Interviewer: What chemical problem does this site pose for a binder?

Designer: The target, UPF0225 protein HGB38_29670 from Actinomycetes, presents strands and loops where hydrophobic side chains lie among many arginines and a few acids. A binder has to cover nonpolar surface while accommodating charges that are costly to take out of water. All the complexes discussed here are models, and every binding outcome is a prediction drawn from them, not a measurement.

Interviewer: The target sequence is: MERIRTSGSERDHGRRCSDRKGRGVSGARRCPCGRGEAFDDCCGPVLRGERPAATAEALMRSRYTAFAVGDVAYLLRSWHPRTRPADLTLDPAQRWLFLDVTRTDRGGLFDDTGTVEFVAHYRDEDGRGTLHETSRFARSDGAWVYLDGTHAD

The starting minibinder, of 86 residues, is: RKFLIYLSKEAIEAKVSEEEALEFAQLGLESIKKGENVEIHPDDPNEFLVRLNYSKLLYIDVFFFGNVDDPDDVLLVYINLVPKKQ

The predicted pose of the binder on its target:
């Protein structure tokens, strides 16, 4: 599996899914995060603020889904205040295909920090690619938030 | 047909072999061509999900990315195992 570092970090992913066109024709749309559940039964409630992410992995998956559907507001809201970028523009030409979470360390119900290692597959005008990162998470005011990420060597 | 197949952590832990993965990819492609048991992504007609039976307790979800009508296109395949509802 190829390791890739994107030039813009998480800030440069697509945004077309944030518009008003809805989630598609079936109503049983599969959640982009890849757990095998419908969006409304998986990441949807988290993105809508109806329930918090219970673990660092759940937060990471919700952020992947937010990138996939173009929910910039959720990405900024789920970012630690000290590491949050001043602005975030998603690449509308980049389409996320699937997410493969390969490892987690800590990040459980009783932890205050955690990491999630993943490979996210995408397609853009140049073809297929991957983003291989280990993301760090911490609790801020009781809620899991994203700190930053590094590529895995 | 050529596939580039990735297994989820769950599929690896269940010891889905390369031979099994290829067989499910082939079965999934057959389902797509027949138009049976296939879900097409609402935003991309080149993305498909075929849910197949794996065991009494698990489905196997086979995701496809690529042009199934172009035999020269390598299909990207992602395979995950999903618990059946109780």
């Amino acid at each position: 599996m190829e390791r890739i570092r994107t030039s813009g970090s998480e800030r440069d992913h697509g945004r077309r899914c944030s518009d008003r066109k809805g989630r598609g024709v079936s109503g049983a749309r599969r959640c982009p995060c890849g757990r095998g559940e419908a969006f409304d039964d998986c990441c949807g409630p988290v993105l809508r603020g109806e329930r918090p992410a219970a673990t660092a992995e759940a937060l990471m998956r919700s952020r992947y889904t937010a990138f996939a559907v173009g929910d910039v507001a959720y990405l900024l809201r789920s970012w630690h205040p000290r590491t949050r970028p001043a602005d975030l523009t998603l690449d509308p030409a980049q389409r996320w295909l699937f997410l493969d979470v390969t490892r987690t360390d800590r990040g459980g119900l009783f932890d205050d920090t955690g990491t999630v290692e993943f490979v996210a597959h995408y397609r853009d005008e140049d073809g297929r690619g991957t983003l291989h990162e280990t993301s760090r998470f911490a609790r801020s005011d009781g809620a899991w938030v994203y700190l930053d990420g590094t590529h895995a060597d | 047909r050529k596939f580039l197949i990735y297994l989820s952590k769950e599929a690896i832990e269940a010891k889905v072999s390369e031979e099994e993965a290829l067989e499910f990819a082939q079965l999934g492609l057959e389902s797509i061509k027949k138009g049976e048991n296939v879900e097409i992504h609402p935003d991309d007609p080149n993305e498909f999900l075929v849910r197949l039976n794996y065991s009494k307790l698990l489905y196997i979800d086979v995701f496809f990315f690529g042009n199934v009508d172009d035999p020269d296109d390598v299909l990207l395949v992602y395979i995950n195992l999903v618990p059946k509802k109780q």

Each variant is compared with the baseline, the best design so far. What does mutating the binder's leucine 76 to alanine do?

Designer: It is predicted to destabilize the complex. On the fifth strand, Leu76 rests against the target's Phe98 and Arg128, whereas alanine only grazes Arg128. The binder shifts, and its Val74 loses a backbone hydrogen bond to that arginine. A methyl group is probably too small to fill the space.

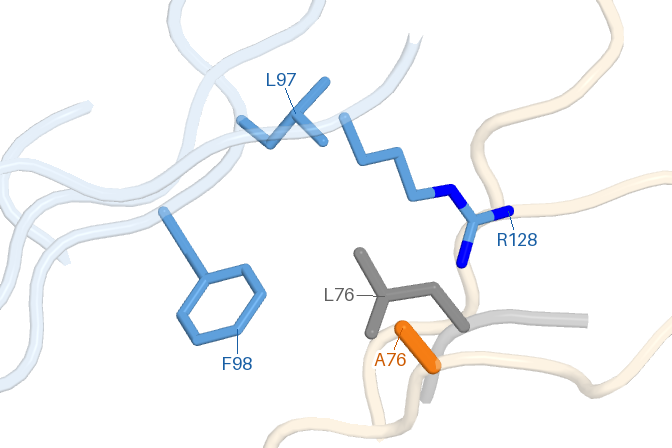
Leucine 76 to alanine, with the old side chain gray, the new one orange, and target Leu97, Phe98 and Arg128 blue. Only one of the repeated predictions is pictured each time, with dashes for its possible hydrogen bonds; the discussion ignores those that don't recur across predictions.

Interviewer: What about tyrosine 6 to glycine together with leucine 76 to isoleucine?

Designer: Predicted affinity falls sharply. In the baseline, Tyr6 on the first strand lies against target Phe98 and His121, so both mutations alter residues that meet Phe98. The variant cannot be placed reliably on the target. Glycine may loosen the strand and isoleucine may fit differently, but their effects cannot be separated.

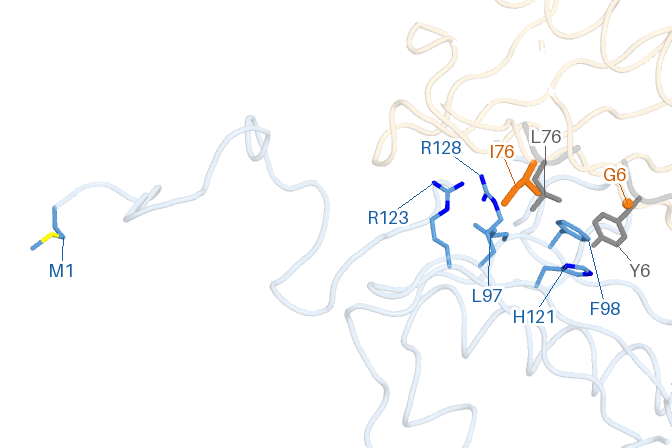
Tyrosine 6 to glycine and leucine 76 to isoleucine, with target Phe98, His121 and Arg128.

Interviewer: And tyrosine 6 to phenylalanine with leucine 76 to phenylalanine?

Designer: This is a poorer predicted binder. Phe6 keeps both of the tyrosine's partners, but Phe76 retains only target Arg128 and leaves Phe98. As the binder moves, its Val74 loses the hydrogen bond to Arg128, and its Tyr78 parts from target Asp100. The ring at 76 may fit badly, though neither mutation is isolated.

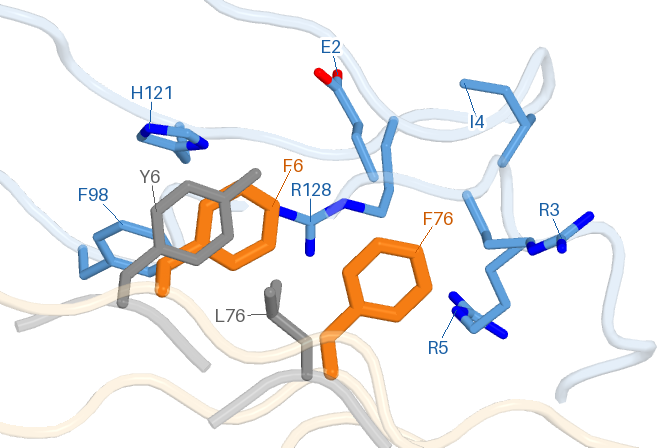
Tyrosine 6 and leucine 76 each to phenylalanine, with target Phe98, His121 and Arg128.

Interviewer: How does tyrosine 6 to glutamate fare alongside glutamate 47 to lysine?

Designer: It is a large predicted loss, with no trustworthy bound arrangement. Glu47, on the binder's third strand, normally forms a salt bridge with target Arg95. Lysine would bring like charges together there, while glutamate at 6 would put a charge beside target Phe98. Either could contribute.

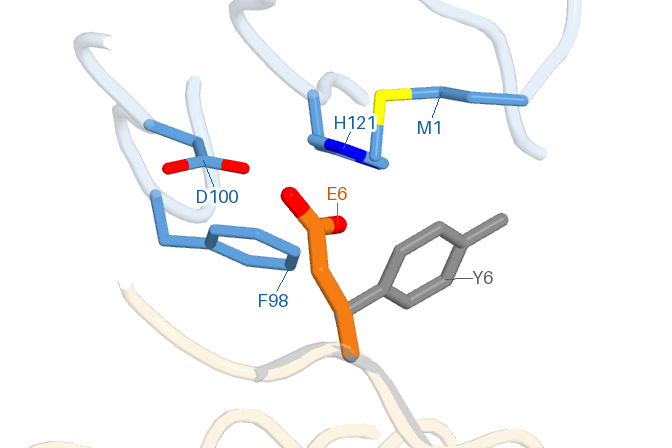
Tyrosine 6 to glutamate, overlaid on the baseline pose, with target Phe98, Asp100 and His121.

Interviewer: What happens with asparagine 80 to aspartate?

Designer: Predicted affinity falls. Asn80, on the fifth strand, hydrogen bonds to the backbone of target Gly34, which aspartate hardly reaches. The binder shifts, separating its Tyr78 from target Asp100 and its Val82 from target Gly36. The likely reason is that an amide can donate a hydrogen bond and a carboxylate cannot.

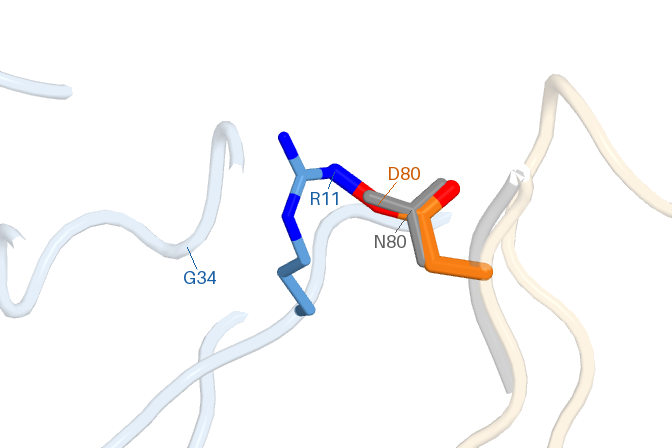
Asparagine 80 to aspartate, with the baseline overlaid on the new pose near target Arg11 and Gly34.

Interviewer: And glutamate 47 to tyrosine, alone?

Designer: That is predicted to be deleterious. It removes the charge that pairs with target Arg95, and the model is too uncertain to show where tyrosine goes. Being a single mutation, it suggests that the acid itself matters.

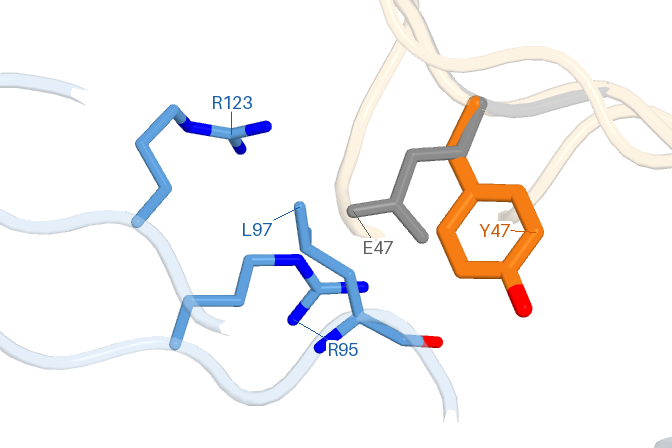
Glutamate 47 to tyrosine, overlaid on the baseline pose, with target Arg95, Leu97 and Arg123.

Interviewer: What does tyrosine 78 to arginine do?

Designer: It is predicted to be neutral, so tyrosine stays. From the fifth strand, Tyr78 lies across target Phe98 and Asp100. Arginine keeps the Phe98 contact, forms a salt bridge with Asp100, and hydrogen bonds to the target backbone at Gly34 and Leu99. However, the binder moves and its Glu39 loses a salt bridge to target Arg30, which may offset those additions.

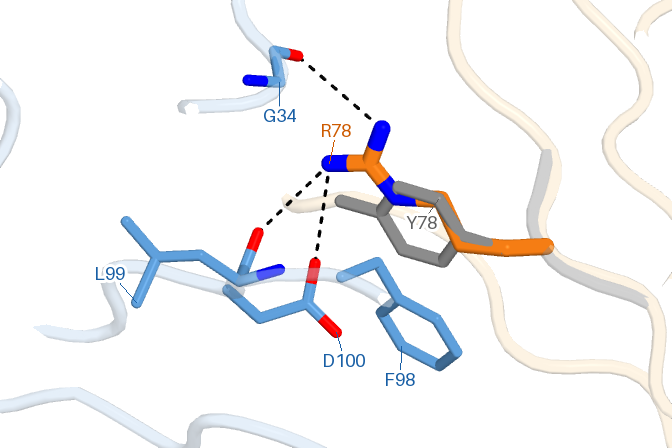
Tyrosine 78 to arginine, with the baseline overlaid on the new pose beside target Gly34, Phe98, Leu99 and Asp100.

Interviewer: How about tyrosine 6 to lysine with valine 74 to aspartate?

Designer: Predicted affinity is about unchanged, and neither is kept. Lys6 still meets target Phe98, presumably through its hydrocarbon stem, but loses His121. In the binder's loop, Asp74 only brushes target Arg128, where valine makes a backbone hydrogen bond. Both mutations could be mild, or they could cancel.

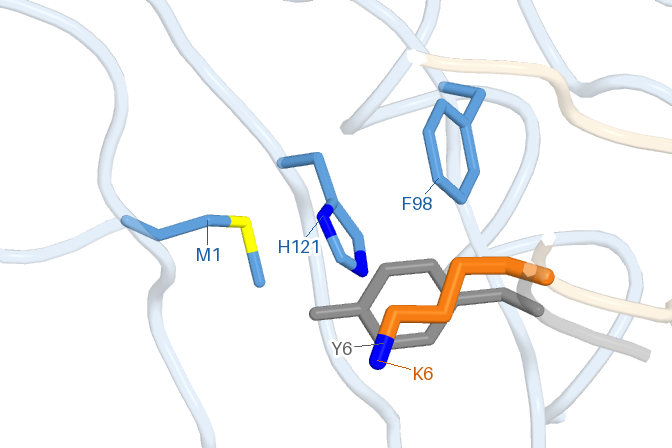
Tyrosine 6 to lysine, with target Met1, Phe98 and His121.

Interviewer: And valine 74 to glutamate?

Designer: That is predicted to stabilize the complex, and it becomes the baseline. Glu74 keeps the backbone hydrogen bond to target Arg128 and adds salt bridges to both Arg128 and Arg5. In the adjusted pose, binder Glu39 pairs with target Arg29, while binder Phe65 loses its backbone hydrogen bond to Arg128. Glutamate's extra methylene may give it reach that aspartate lacks, although the aspartate variant carries a second mutation.

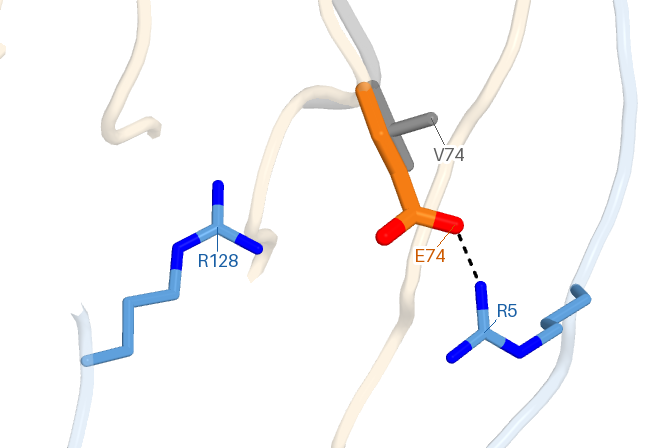
Valine 74 to glutamate, with the earlier binder overlaid on the new pose beside target Arg5 and Arg128.

Interviewer: What follows from isoleucine 40 to histidine?

Designer: A predicted loss. Ile40, on the second strand, only skims target Arg29, and histidine finds no lasting partner. The binder shifts, and its neighbouring Glu39 loses the salt bridge to Arg29. The effect may be indirect, since isoleucine generally supports a strand better than histidine does.

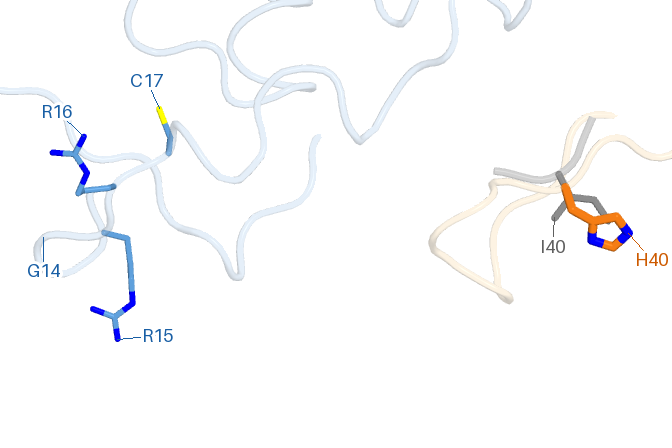
Isoleucine 40 to histidine, with target Gly14, Arg15, Arg16 and Cys17.

Interviewer: And histidine 41 to glutamine?

Designer: Predicted affinity stays about level, so the baseline stands. His41, in a binder loop, leans on target Arg95 and hydrogen bonds to it. Glutamine makes only glancing contact with target Arg29, and binder Glu39 loses its bridge to that arginine. The contacts do not explain why this costs so little.

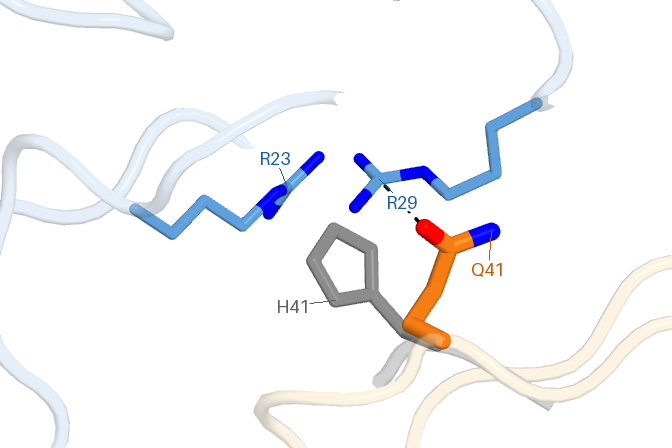
Histidine 41 to glutamine, with the baseline overlaid on the new pose near target Arg23 and Arg29.

Interviewer: What about glutamate 39 to phenylalanine?

Designer: The variant is a poorer predicted binder. Glu39, on the second strand, lies along target Arg29 and pairs with its charge. Phenylalanine touches both Arg29 and Arg30 but cannot form a salt bridge, and binder Pro42 slips away from Arg29. An acid seems to suit these arginines better than a ring.

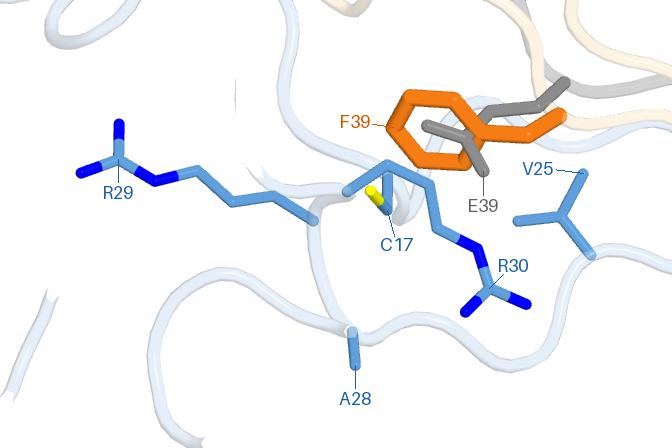
Glutamate 39 to phenylalanine, with target Ala28, Arg29 and Arg30.

Interviewer: How does tyrosine 6 to valine fare?

Designer: Predicted affinity rises, and Val6 joins Glu74 in the baseline. In the preceding complex, tyrosine touches target Met1, Arg3, Phe98 and His121. Valine keeps only Phe98 as the binder resettles. Its branched side chain favors strands and may allow a better seating, but the contacts alone do not account for the result.

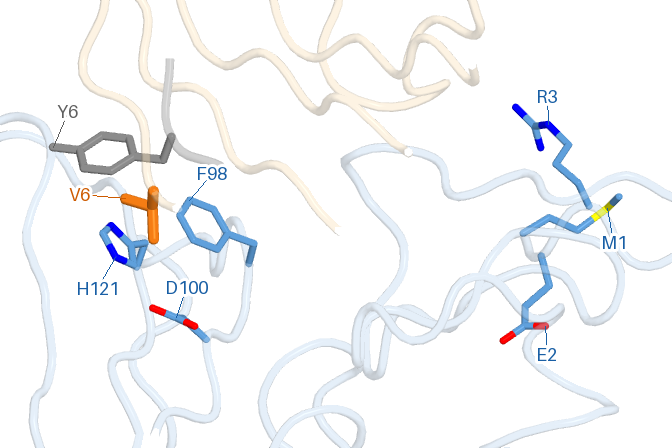
Tyrosine 6 to valine, with target Met1, Arg3, Phe98 and His121.

Interviewer: What about glutamate 10 to alanine with glutamate 47 to glutamine?

Designer: Together they are predicted to destabilize the complex greatly. Position 10, in the first helix, has no persistent target contact with either side chain. Glu47 now bridges target Arg95 and Arg123, whereas glutamine loses both and merely grazes target Leu97. Losing that charge is the likelier cause, consistent with the other variants at 47, although an effect on the helix remains possible.

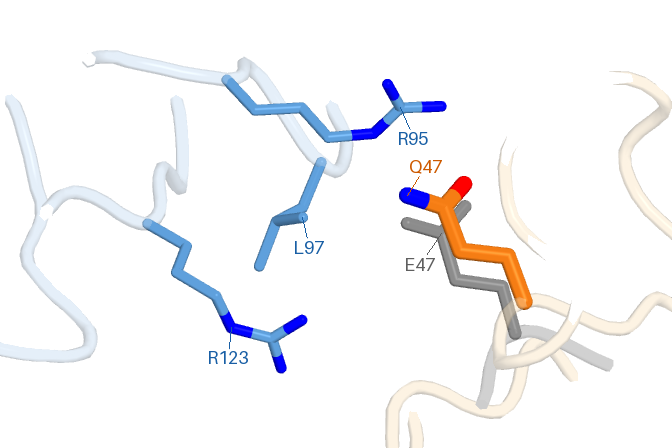
Glutamate 47 to glutamine, with target Arg95, Leu97 and Arg123.

Interviewer: And lysine 15 to glycine with valine 62 to isoleucine?

Designer: The pair gives a predicted gain, and both are carried forward. Position 15 is in a loop and 62 is on the fourth strand, and neither engages the target steadily before or after. The pose changes, but contacts offer no explanation. Glycine might ease a turn, or isoleucine might improve the binder's internal packing.

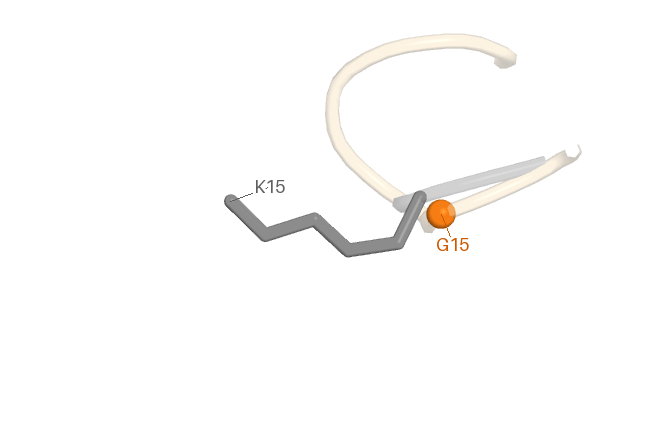
Lysine 15 to glycine, with no target residue near enough to be drawn.

Interviewer: What does leucine 49 to valine do?

Designer: It is predicted to be neutral, and leucine stays. Either side chain rests against target Arg30 from the third strand. With valine the binder shifts, so that its Asp61 forms a salt bridge with Arg30 and its Phe63 touches the same arginine. These contacts may just compensate for the smaller side chain.

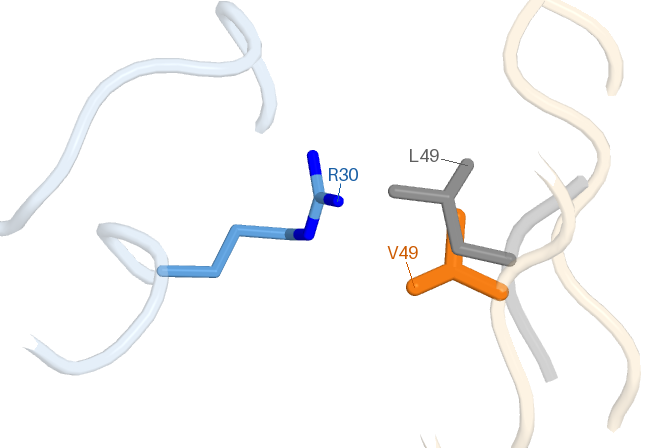
Leucine 49 to valine, with target Arg30.

Interviewer: Which design comes out best overall?

Designer: The one combining tyrosine 6 to valine, lysine 15 to glycine, valine 62 to isoleucine and valine 74 to glutamate. It is a far better predicted binder than the start, and its interface is modeled with confidence.

Its sequence is: RKFLIVLSKEAIEAGVSEEEALEFAQLGLESIKKGENVEIHPDDPNEFLVRLNYSKLLYIDIFFFGNVDDPDDELLVYINLVPKKQ

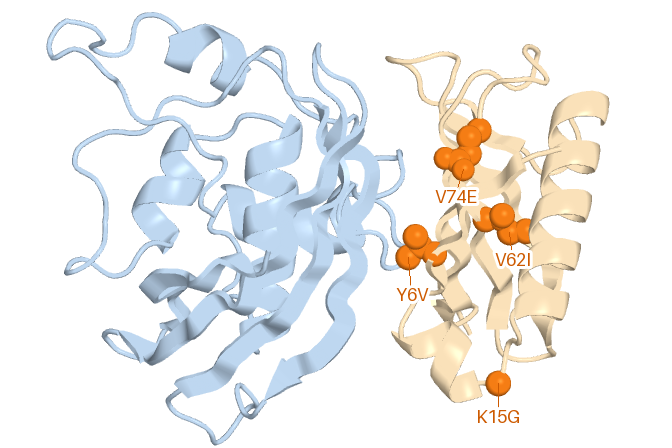
The whole final complex, with the target pale blue, the binder pale orange, and side chains that differ from the start as orange spheres.

Interviewer: So what does this target want from a binder?

Designer: The predictions favor a nonpolar patch over target Phe98, flanked by acids that meet the arginines. The binder's Val6, Phe65, Leu76 and Tyr78 form that patch. Valine is preferred to tyrosine at 6, leucine fares best at 76, and arginine is tolerated at 78.

Around the patch, binder Asp44 and Glu47 pair with target Arg95 and Arg123, Glu74 with target Arg128, and Glu39 with target Arg29 or Arg30, depending on the pose. Binder Asn80 hydrogen bonds to the backbone of target Gly34. Binder Lys85 also pairs with target Glu37 and Asp41, though no variant tests it. Glutamine at 41 and valine at 49 make little predicted difference.

The predictions argue against removing the binder's acids at 39 and 47, shrinking 76 to alanine, putting histidine at 40, or placing an acid at 80, where the partner is backbone. They also caution against judging by added contacts alone, because a mutation can move the binder and break an interaction elsewhere.